# Designing a nanobody against a YCII-related protein

The surface this nanobody covers is mostly helical, bordered by strand and loop residues, and mixes hydrophobic side chains with polar and charged ones. It belongs to a YCII-related domain-containing protein from Fundidesulfovibrio, shown here possibly as a single domain.

Target sequence: MQADQTYLMLFEPNRPDFLQTMTDEERSVMTAHGAHCRELAAQGRVVLLGVCTDGAYGVLVFRAQSPEESRAFFEADPAVRAGIVTPRLHPFQVAMP

Starting nanobody: EVQLVESGGGLVQPGGSLRLSCAASGRTSSIDNMAWFRQAPGQEREFVAGILSVGGFELYADSVRGRFTNSRDNSKNTLYLQMNSLRAEDTAVYYCAAVPRGSGRDVITASSFAYWGQGTLVTVSS

Backbone model:
Amino acid sequence: MQADQTYLMLFEPNRPDFLQTMTDEERSVMTAHGAHCRELAAQGRVVLLGVCTDGAYGVLVFRAQSPEESRAFFEADPAVRAGIVTPRLHPFQVAMP
Amino acid sequence: EVQLVESGGGLVQPGGSLRLSCAASGRTSSIDNMAWFRQAPGQEREFVAGILSVGGFELYADSVRGRFTNSRDNSKNTLYLQMNSLRAEDTAVYYCAAVPRGSGRDVITASSFAYWGQGTLVTVSS
């Protein structure tokens, strides 16, 4: 049995006023991004998902079976592919809930 | 100008179900996050459920998680609340609310919301 590993993904918007100035096209891409994250949640792999209300970044803490699987997830993310956000992926240890 | 109109409230027995709708009209492109709040007599308005426009993520108050499901149909500019396993304590006027686009406000605090519907009454009684 391979133990799942925990990862931290940060989604940093490409501009500081993104939440205030998001275009309709960007909103559509972010909807697809949400569906992508919800698919991972349906597998029971999401520990935490949130959004900084000041627009700094989105936060996803999730489990994957390997570093390769964790990278595949963010590389397939519609918002990453569209260049709207810059992803930052790190191995991560939850210390408290 | 944005208008929010709720419908679907009514009288239902404990354990029953209701589906609320909130139709948004007017300058709907100026709406960001949407949410449901409720207010029982003598109580403060409380958050029930919401949907973030960023990613379409759903939020729920602990008291309704697992029983209520909210969703948004962008083609109809309509927010829905499916309410299952209703209890007497769910009796309240239910309000639809929306945050203005670009406001950056959170979605669980009533003061963050600029647009409100008139409310629809849900009564859960035997």

All structures and binding effects described here are computed, and none has been measured in a laboratory. Residues are numbered sequentially along each chain, without an antibody numbering scheme, and belong to the binder unless assigned to the target. Each step is made on, and compared with, the best design so far, called the working design.

## Step 1: S53T/F57R/R101Q

In CDR2, S53 hydrogen-bonds to target R27, and F57 lies against target H33, G34, C37 and L49. In CDR3, R101 sits near the like-charged target R27. What happens when all three change?

Result: Predicted affinity falls, and no reliable pose emerges. Putting a charge on F57's largely nonpolar patch may be costly, though any of the substitutions could be responsible.

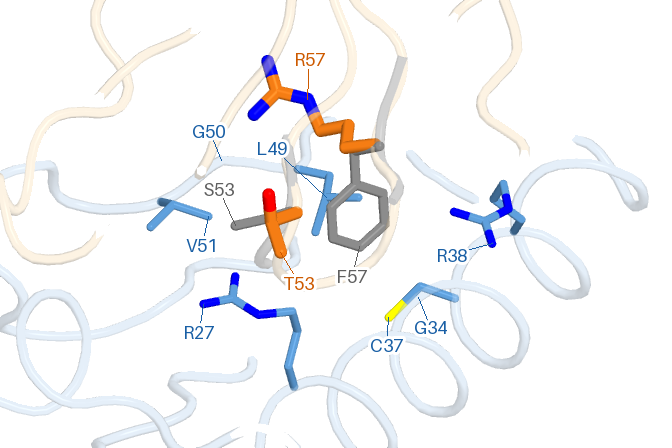
F57R and S53T laid onto the earlier pose near target R27, C37 and L49, with old side chains gray, new ones orange and target residues blue. In every panel, a dashed line is a polar contact in that particular model; the discussion ignores those that don't recur across predictions.

## Step 2: G104S

G104 in CDR3 grazes target Q20 and T53. How does serine fare here?

Result: The variant ranks worse, and its placement is uncertain. Such faint contacts do not explain the loss.

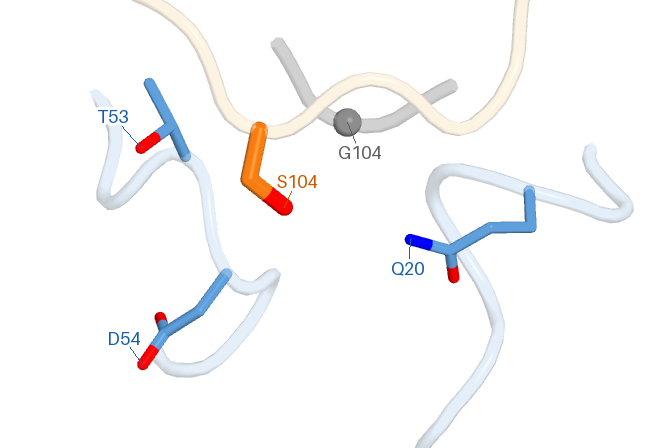
G104S near target Q20, T53 and D54.

## Step 3: G55S/F57Y/R101Y

The backbone of G55 in CDR2 hydrogen-bonds to target R38, F57 covers the patch around target L49, and R101 neighbors target R27. What do three hydroxyl-bearing replacements do?

Result: Computed binding goes down, with no dependable pose. Hydroxyls can be costly to bury without partners, but the individual effects cannot be separated.

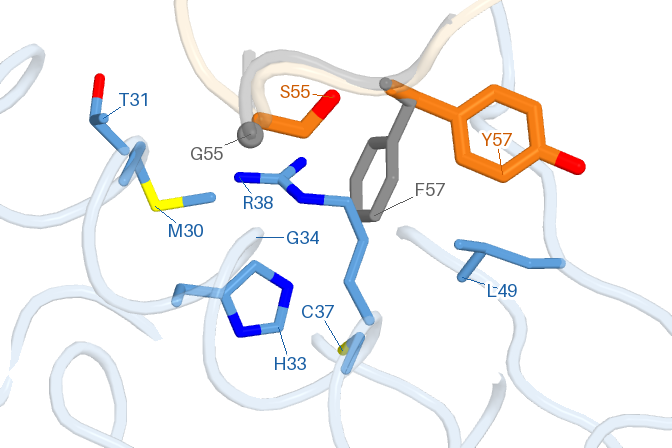
F57Y and G55S laid onto the earlier pose near target M30, R38 and L49.

## Step 4: G55A/R101S

Alanine adds a methyl where G55 bonds to target R38, and serine removes R101's charge beside target R27. How does the pair rank?

Result: It ranks worse and cannot be placed with confidence. Any relief of charge repulsion is apparently outweighed.

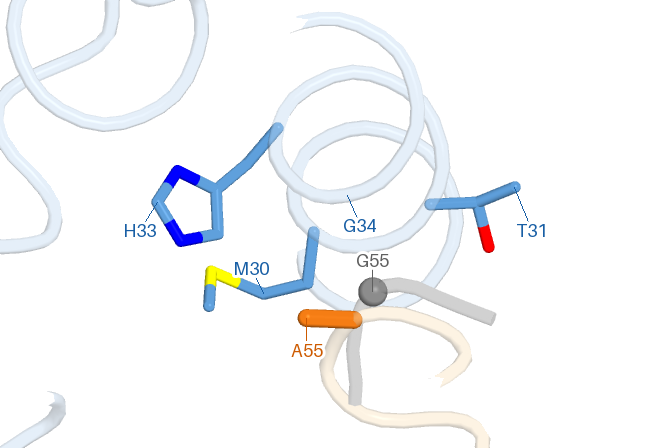
G55A beside target M30, T31, H33 and G34.

## Step 5: R101Y

What happens when R101, with its like charge near target R27, is the only residue replaced?

Result: Tyrosine is predicted to impair binding and leaves the pose unresolved. Arginine seems to offer something despite the nearby positive charge, so its loss may also have contributed in steps 1, 3 and 4.

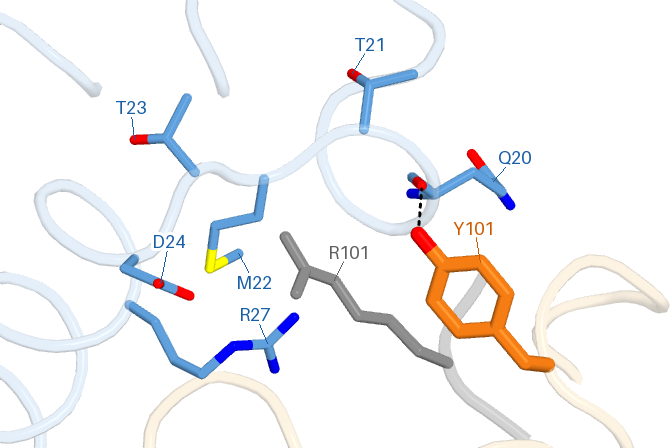
R101Y near target Q20, D24 and R27.

## Step 6: I31L/R105K/V107A

I31 in CDR1 and R105 and V107 in CDR3 make no lasting contact with the target. What is the effect of these conservative substitutions?

Result: Predicted affinity rises, and this becomes the working design. The new residues make no lasting contact either, but V54 now rests against target M22, and R101 against target R27. The loops may settle differently, though no single substitution can be credited.

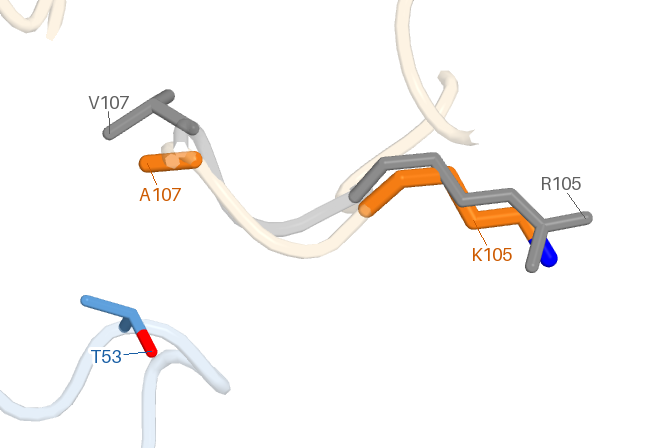
V107A and R105K near target T53, with the old binder laid onto the new pose.

## Step 7: L59F

L59 in CDR2 has no persistent target contact. How does an aromatic ring compare?

Result: The variant is predicted to bind more weakly, with no trustworthy pose. The ring may be too bulky, but the contacts do not settle this.

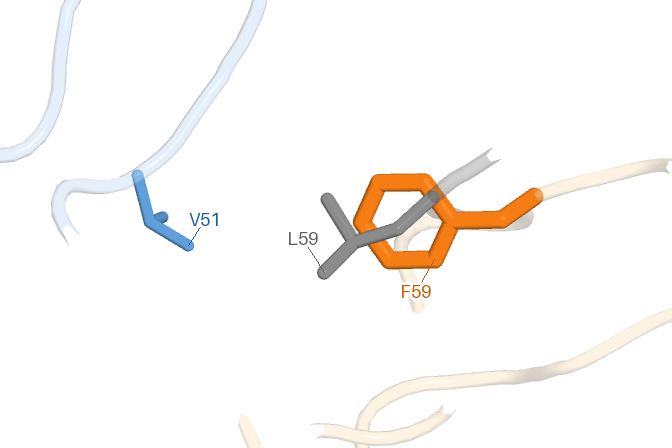
L59F near target V51.

## Step 8: G55R/G56A/I108T

G55 bonds to target R38 through its backbone, G56 now only brushes that residue, and I108 in CDR3 has no stable contact. What follows from replacing them?

Result: Computed binding drops sharply, and the pose is uncertain. An arginine near target R38 could be repelled, and alanine at 56 could strain the loop.

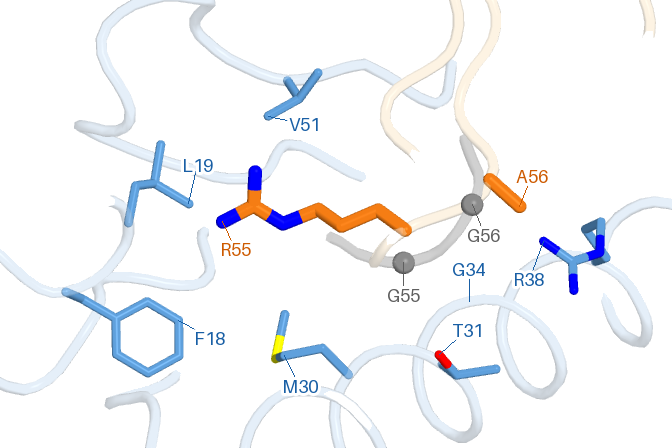
G55R and G56A near target M30, T31 and R38.

## Step 9: V54N/G56S/I108V

V54 in CDR2 lies against target M22 and M30, G56 skims target R38, and I108 has no regular partner. How does this combination fare?

Result: It ranks far worse and yields no convincing complex. Polar asparagine is plausibly a poor match for the methionines, although glycine 56 is also lost again.

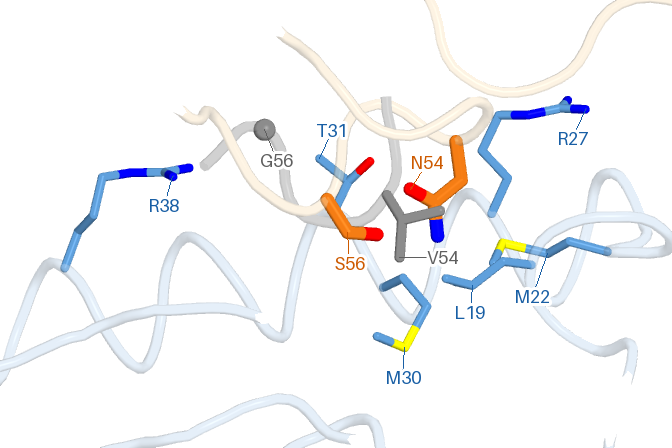
V54N and G56S near target M22, M30 and R38.

## Step 10: R101Y/G102T

In the working design, R101 lies along target R27 and forms a salt bridge with target D24. G102 lightly touches target Q20 and R27. What do tyrosine and threonine do here?

Result: Predicted affinity falls steeply, with no reliable placement. Tyrosine cannot form the salt bridge, a likely contributor that agrees with step 5.

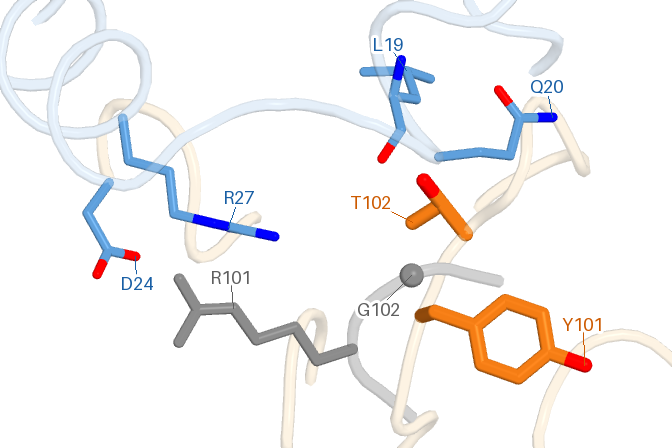
R101Y and G102T laid onto the earlier pose near target Q20, D24 and R27.

## Step 11: G102L/S103D/I108V

G102 grazes target Q20 and R27, S103 grazes target Q20, and I108 lacks a steady partner. How do added bulk and a negative charge affect CDR3?

Result: The variant is predicted to bind much more weakly, and its pose is unresolved. The old contacts are too light to explain this, though the loop's shape may be disturbed.

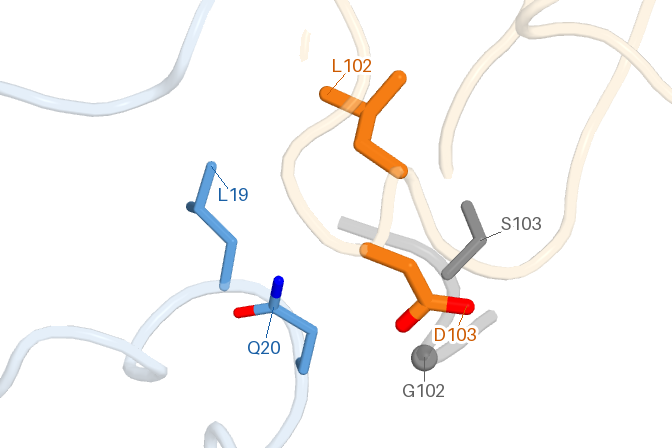
G102L and S103D laid onto the earlier pose near target L19 and Q20.

## Step 12: G55V

G55 contributes a backbone hydrogen bond to target R38. What does a branched, nonpolar side chain do here?

Result: Computed binding goes up greatly, and G55V joins the working design. V55 keeps the bond and nestles against target M30, while V54 loses its contact with target M22 and gains a backbone hydrogen bond to target T31. Valine probably fills a hydrophobic space that serine, alanine and arginine would suit less well, although those were tried only in combinations.

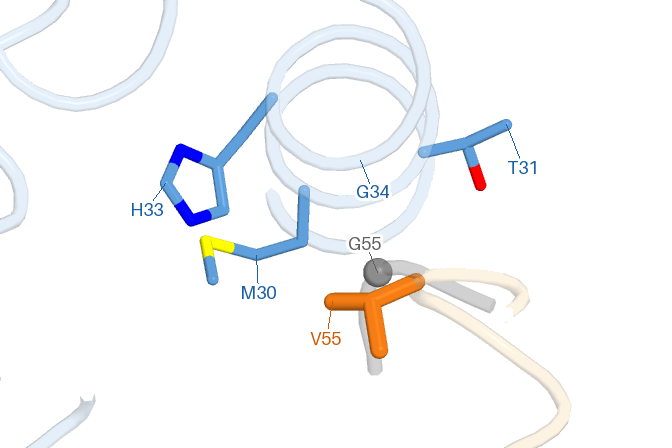
G55V beside target M30, T31, H33 and G34.

## Step 13: G102T/D106H

In CDR3, G102 just reaches target Q20, and D106 just reaches target T53. How do larger side chains compare?

Result: They are predicted to impair binding. H106 leans on target L19, while T102 holds no lasting contact. Every variant replacing G102 has ranked lower, so glycine may help shape the loop, but it is never changed alone.

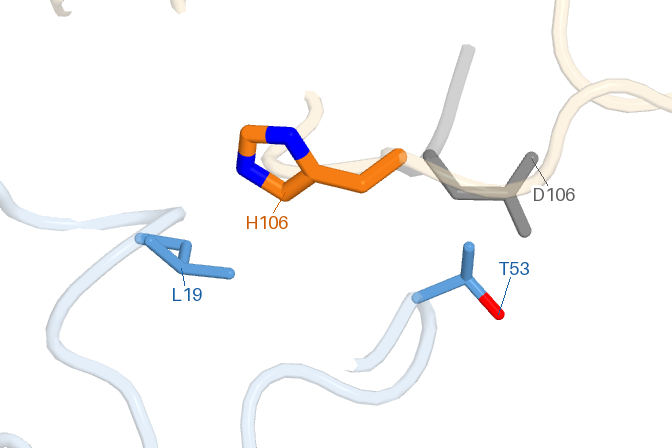
D106H near target L19 and T53.

## Step 14: G56I/G104D/D106S

G56 now hydrogen-bonds to target R38 through its backbone. G104 brushes target L19 and Q20, and D106 brushes target T53. What happens when all three are replaced?

Result: The variant ranks far worse, without a credible pose. As in steps 8 and 9, a side chain at 56 may distort CDR2, though the other substitutions could matter too.

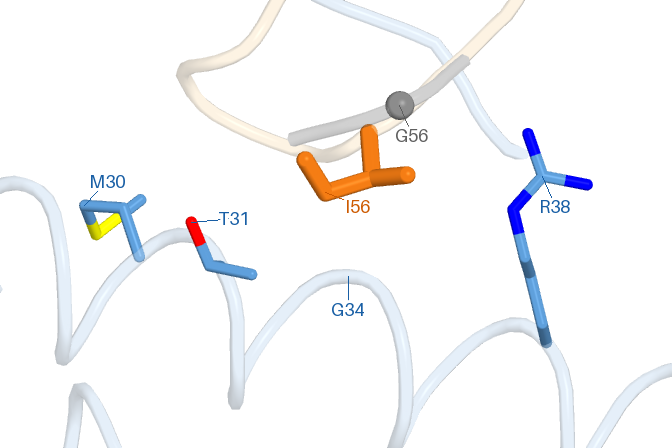
G56I near target M30, T31, G34 and R38.

## Step 15: G104S/T109A

G104 makes glancing contact with target L19 and Q20, while T109 in CDR3 has no steady contact. What do serine and alanine change?

Result: The pair is predicted to improve binding and is carried forward. S104 makes a backbone hydrogen bond to target Q20, and A109 still has no partner. D106 gains a hydrogen bond to target T53, and A107 settles against the same residue, bonding backbone to backbone. Since G104S alone ranked worse in step 2, the gain may depend on T109A or on the substitutions kept since then.

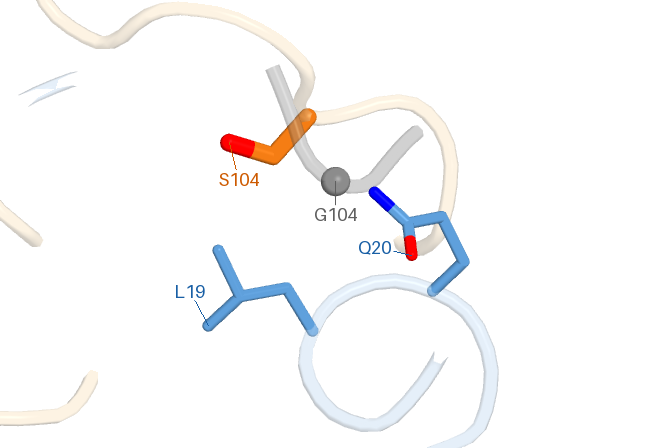
G104S near target L19 and Q20.

## Step 16: V55G/D106N/A107V

V55 touches target M30 and bonds to target R38, while D106 and A107 both touch and hydrogen-bond to target T53. How does this set rank?

Result: It ranks far worse. N106 and V107 preserve the contacts with target T53, and G55 keeps its bond but no longer reaches target M30. F57 gains contact with target H33, but V54 loses its contact with target R27 and its bond to target T31, and G56 loses its bond to target R38. Together with step 12, this points to the missing valine at 55.

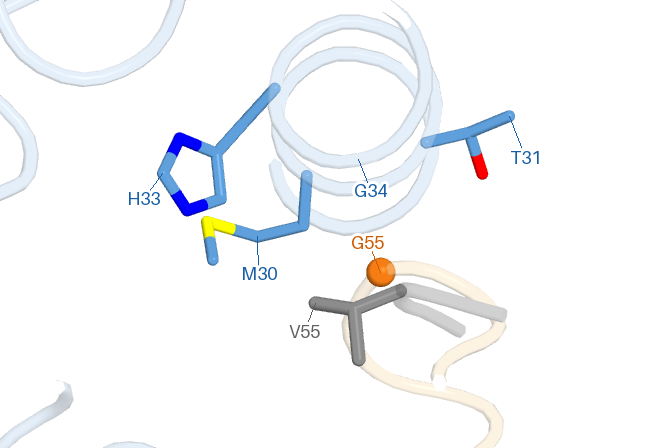
V55G beside target M30, T31, H33 and G34.

## Step 17: V54I/V55T/R101G

V54 touches target R27 and M30 and bonds to target T31. V55 touches target M30 and bonds to target R38, and R101 engages target D24 and R27. What do these replacements do?

Result: Predicted affinity falls sharply. I54 keeps the old contacts and adds target M22 and a backbone-to-backbone bond with target T31. T55 keeps its bond but loses target M30, G101 has no lasting contact, and G56 loses its bond to target R38. Losing the salt bridge and the nonpolar contact at 55 probably outweighs anything isoleucine adds.

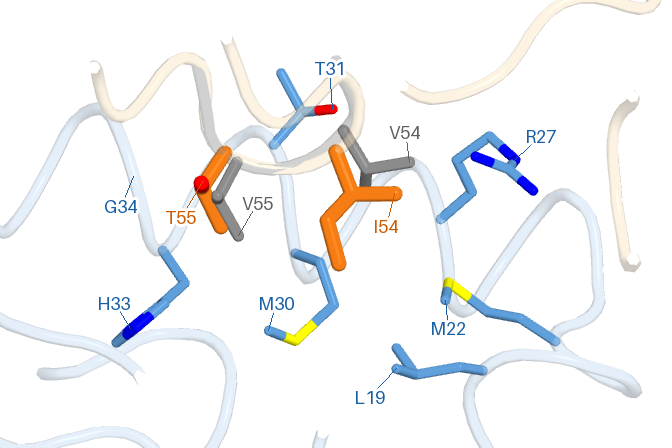
V54I and V55T near target M22, R27, M30 and T31.

## What this target wants from a binder

The best design comes from step 15 and carries I31L/G55V/G104S/R105K/V107A/T109A. It is predicted to bind far more tightly than the starting nanobody, with a confidently modelled interface.

Final nanobody: EVQLVESGGGLVQPGGSLRLSCAASGRTSSLDNMAWFRQAPGQEREFVAGILSVVGFELYADSVRGRFTNSRDNSKNTLYLQMNSLRAEDTAVYYCAAVPRGSSKDAIAASSFAYWGQGTLVTVSS

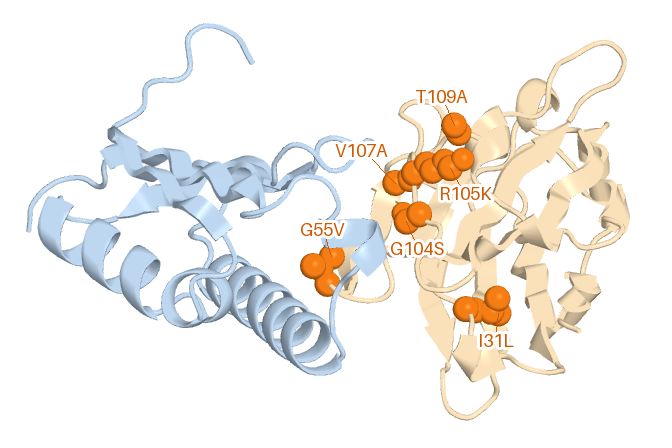
The final complex, with the target pale blue, the binder pale orange and side chains that differ from the start as orange spheres.

The predictions favor a hydrophobic CDR2. V54 and V55 cover target M30, with valine at 55 the best-supported gain. F57 lies over target G34, C37, L49 and V51, and L52 and L59 also meet target V51. Backbone hydrogen bonds link V54 to target T31, and V55 and G56 to target R38.

At the charged part of the site, the predictions favor arginine at 101, which pairs with target D24 despite lying against target R27. D32 in CDR1, never varied, forms a salt bridge with target R27. Further along CDR3, S104 bonds to target Q20 through the backbone, while D106, A107 and I108 gather around target T53.

The predictions argue against replacing R101 or putting phenylalanine at 59. On weaker evidence from combined substitutions, they also disfavor polar or charged side chains at 54, 55 and 57, and replacing the glycines at 56 and 102.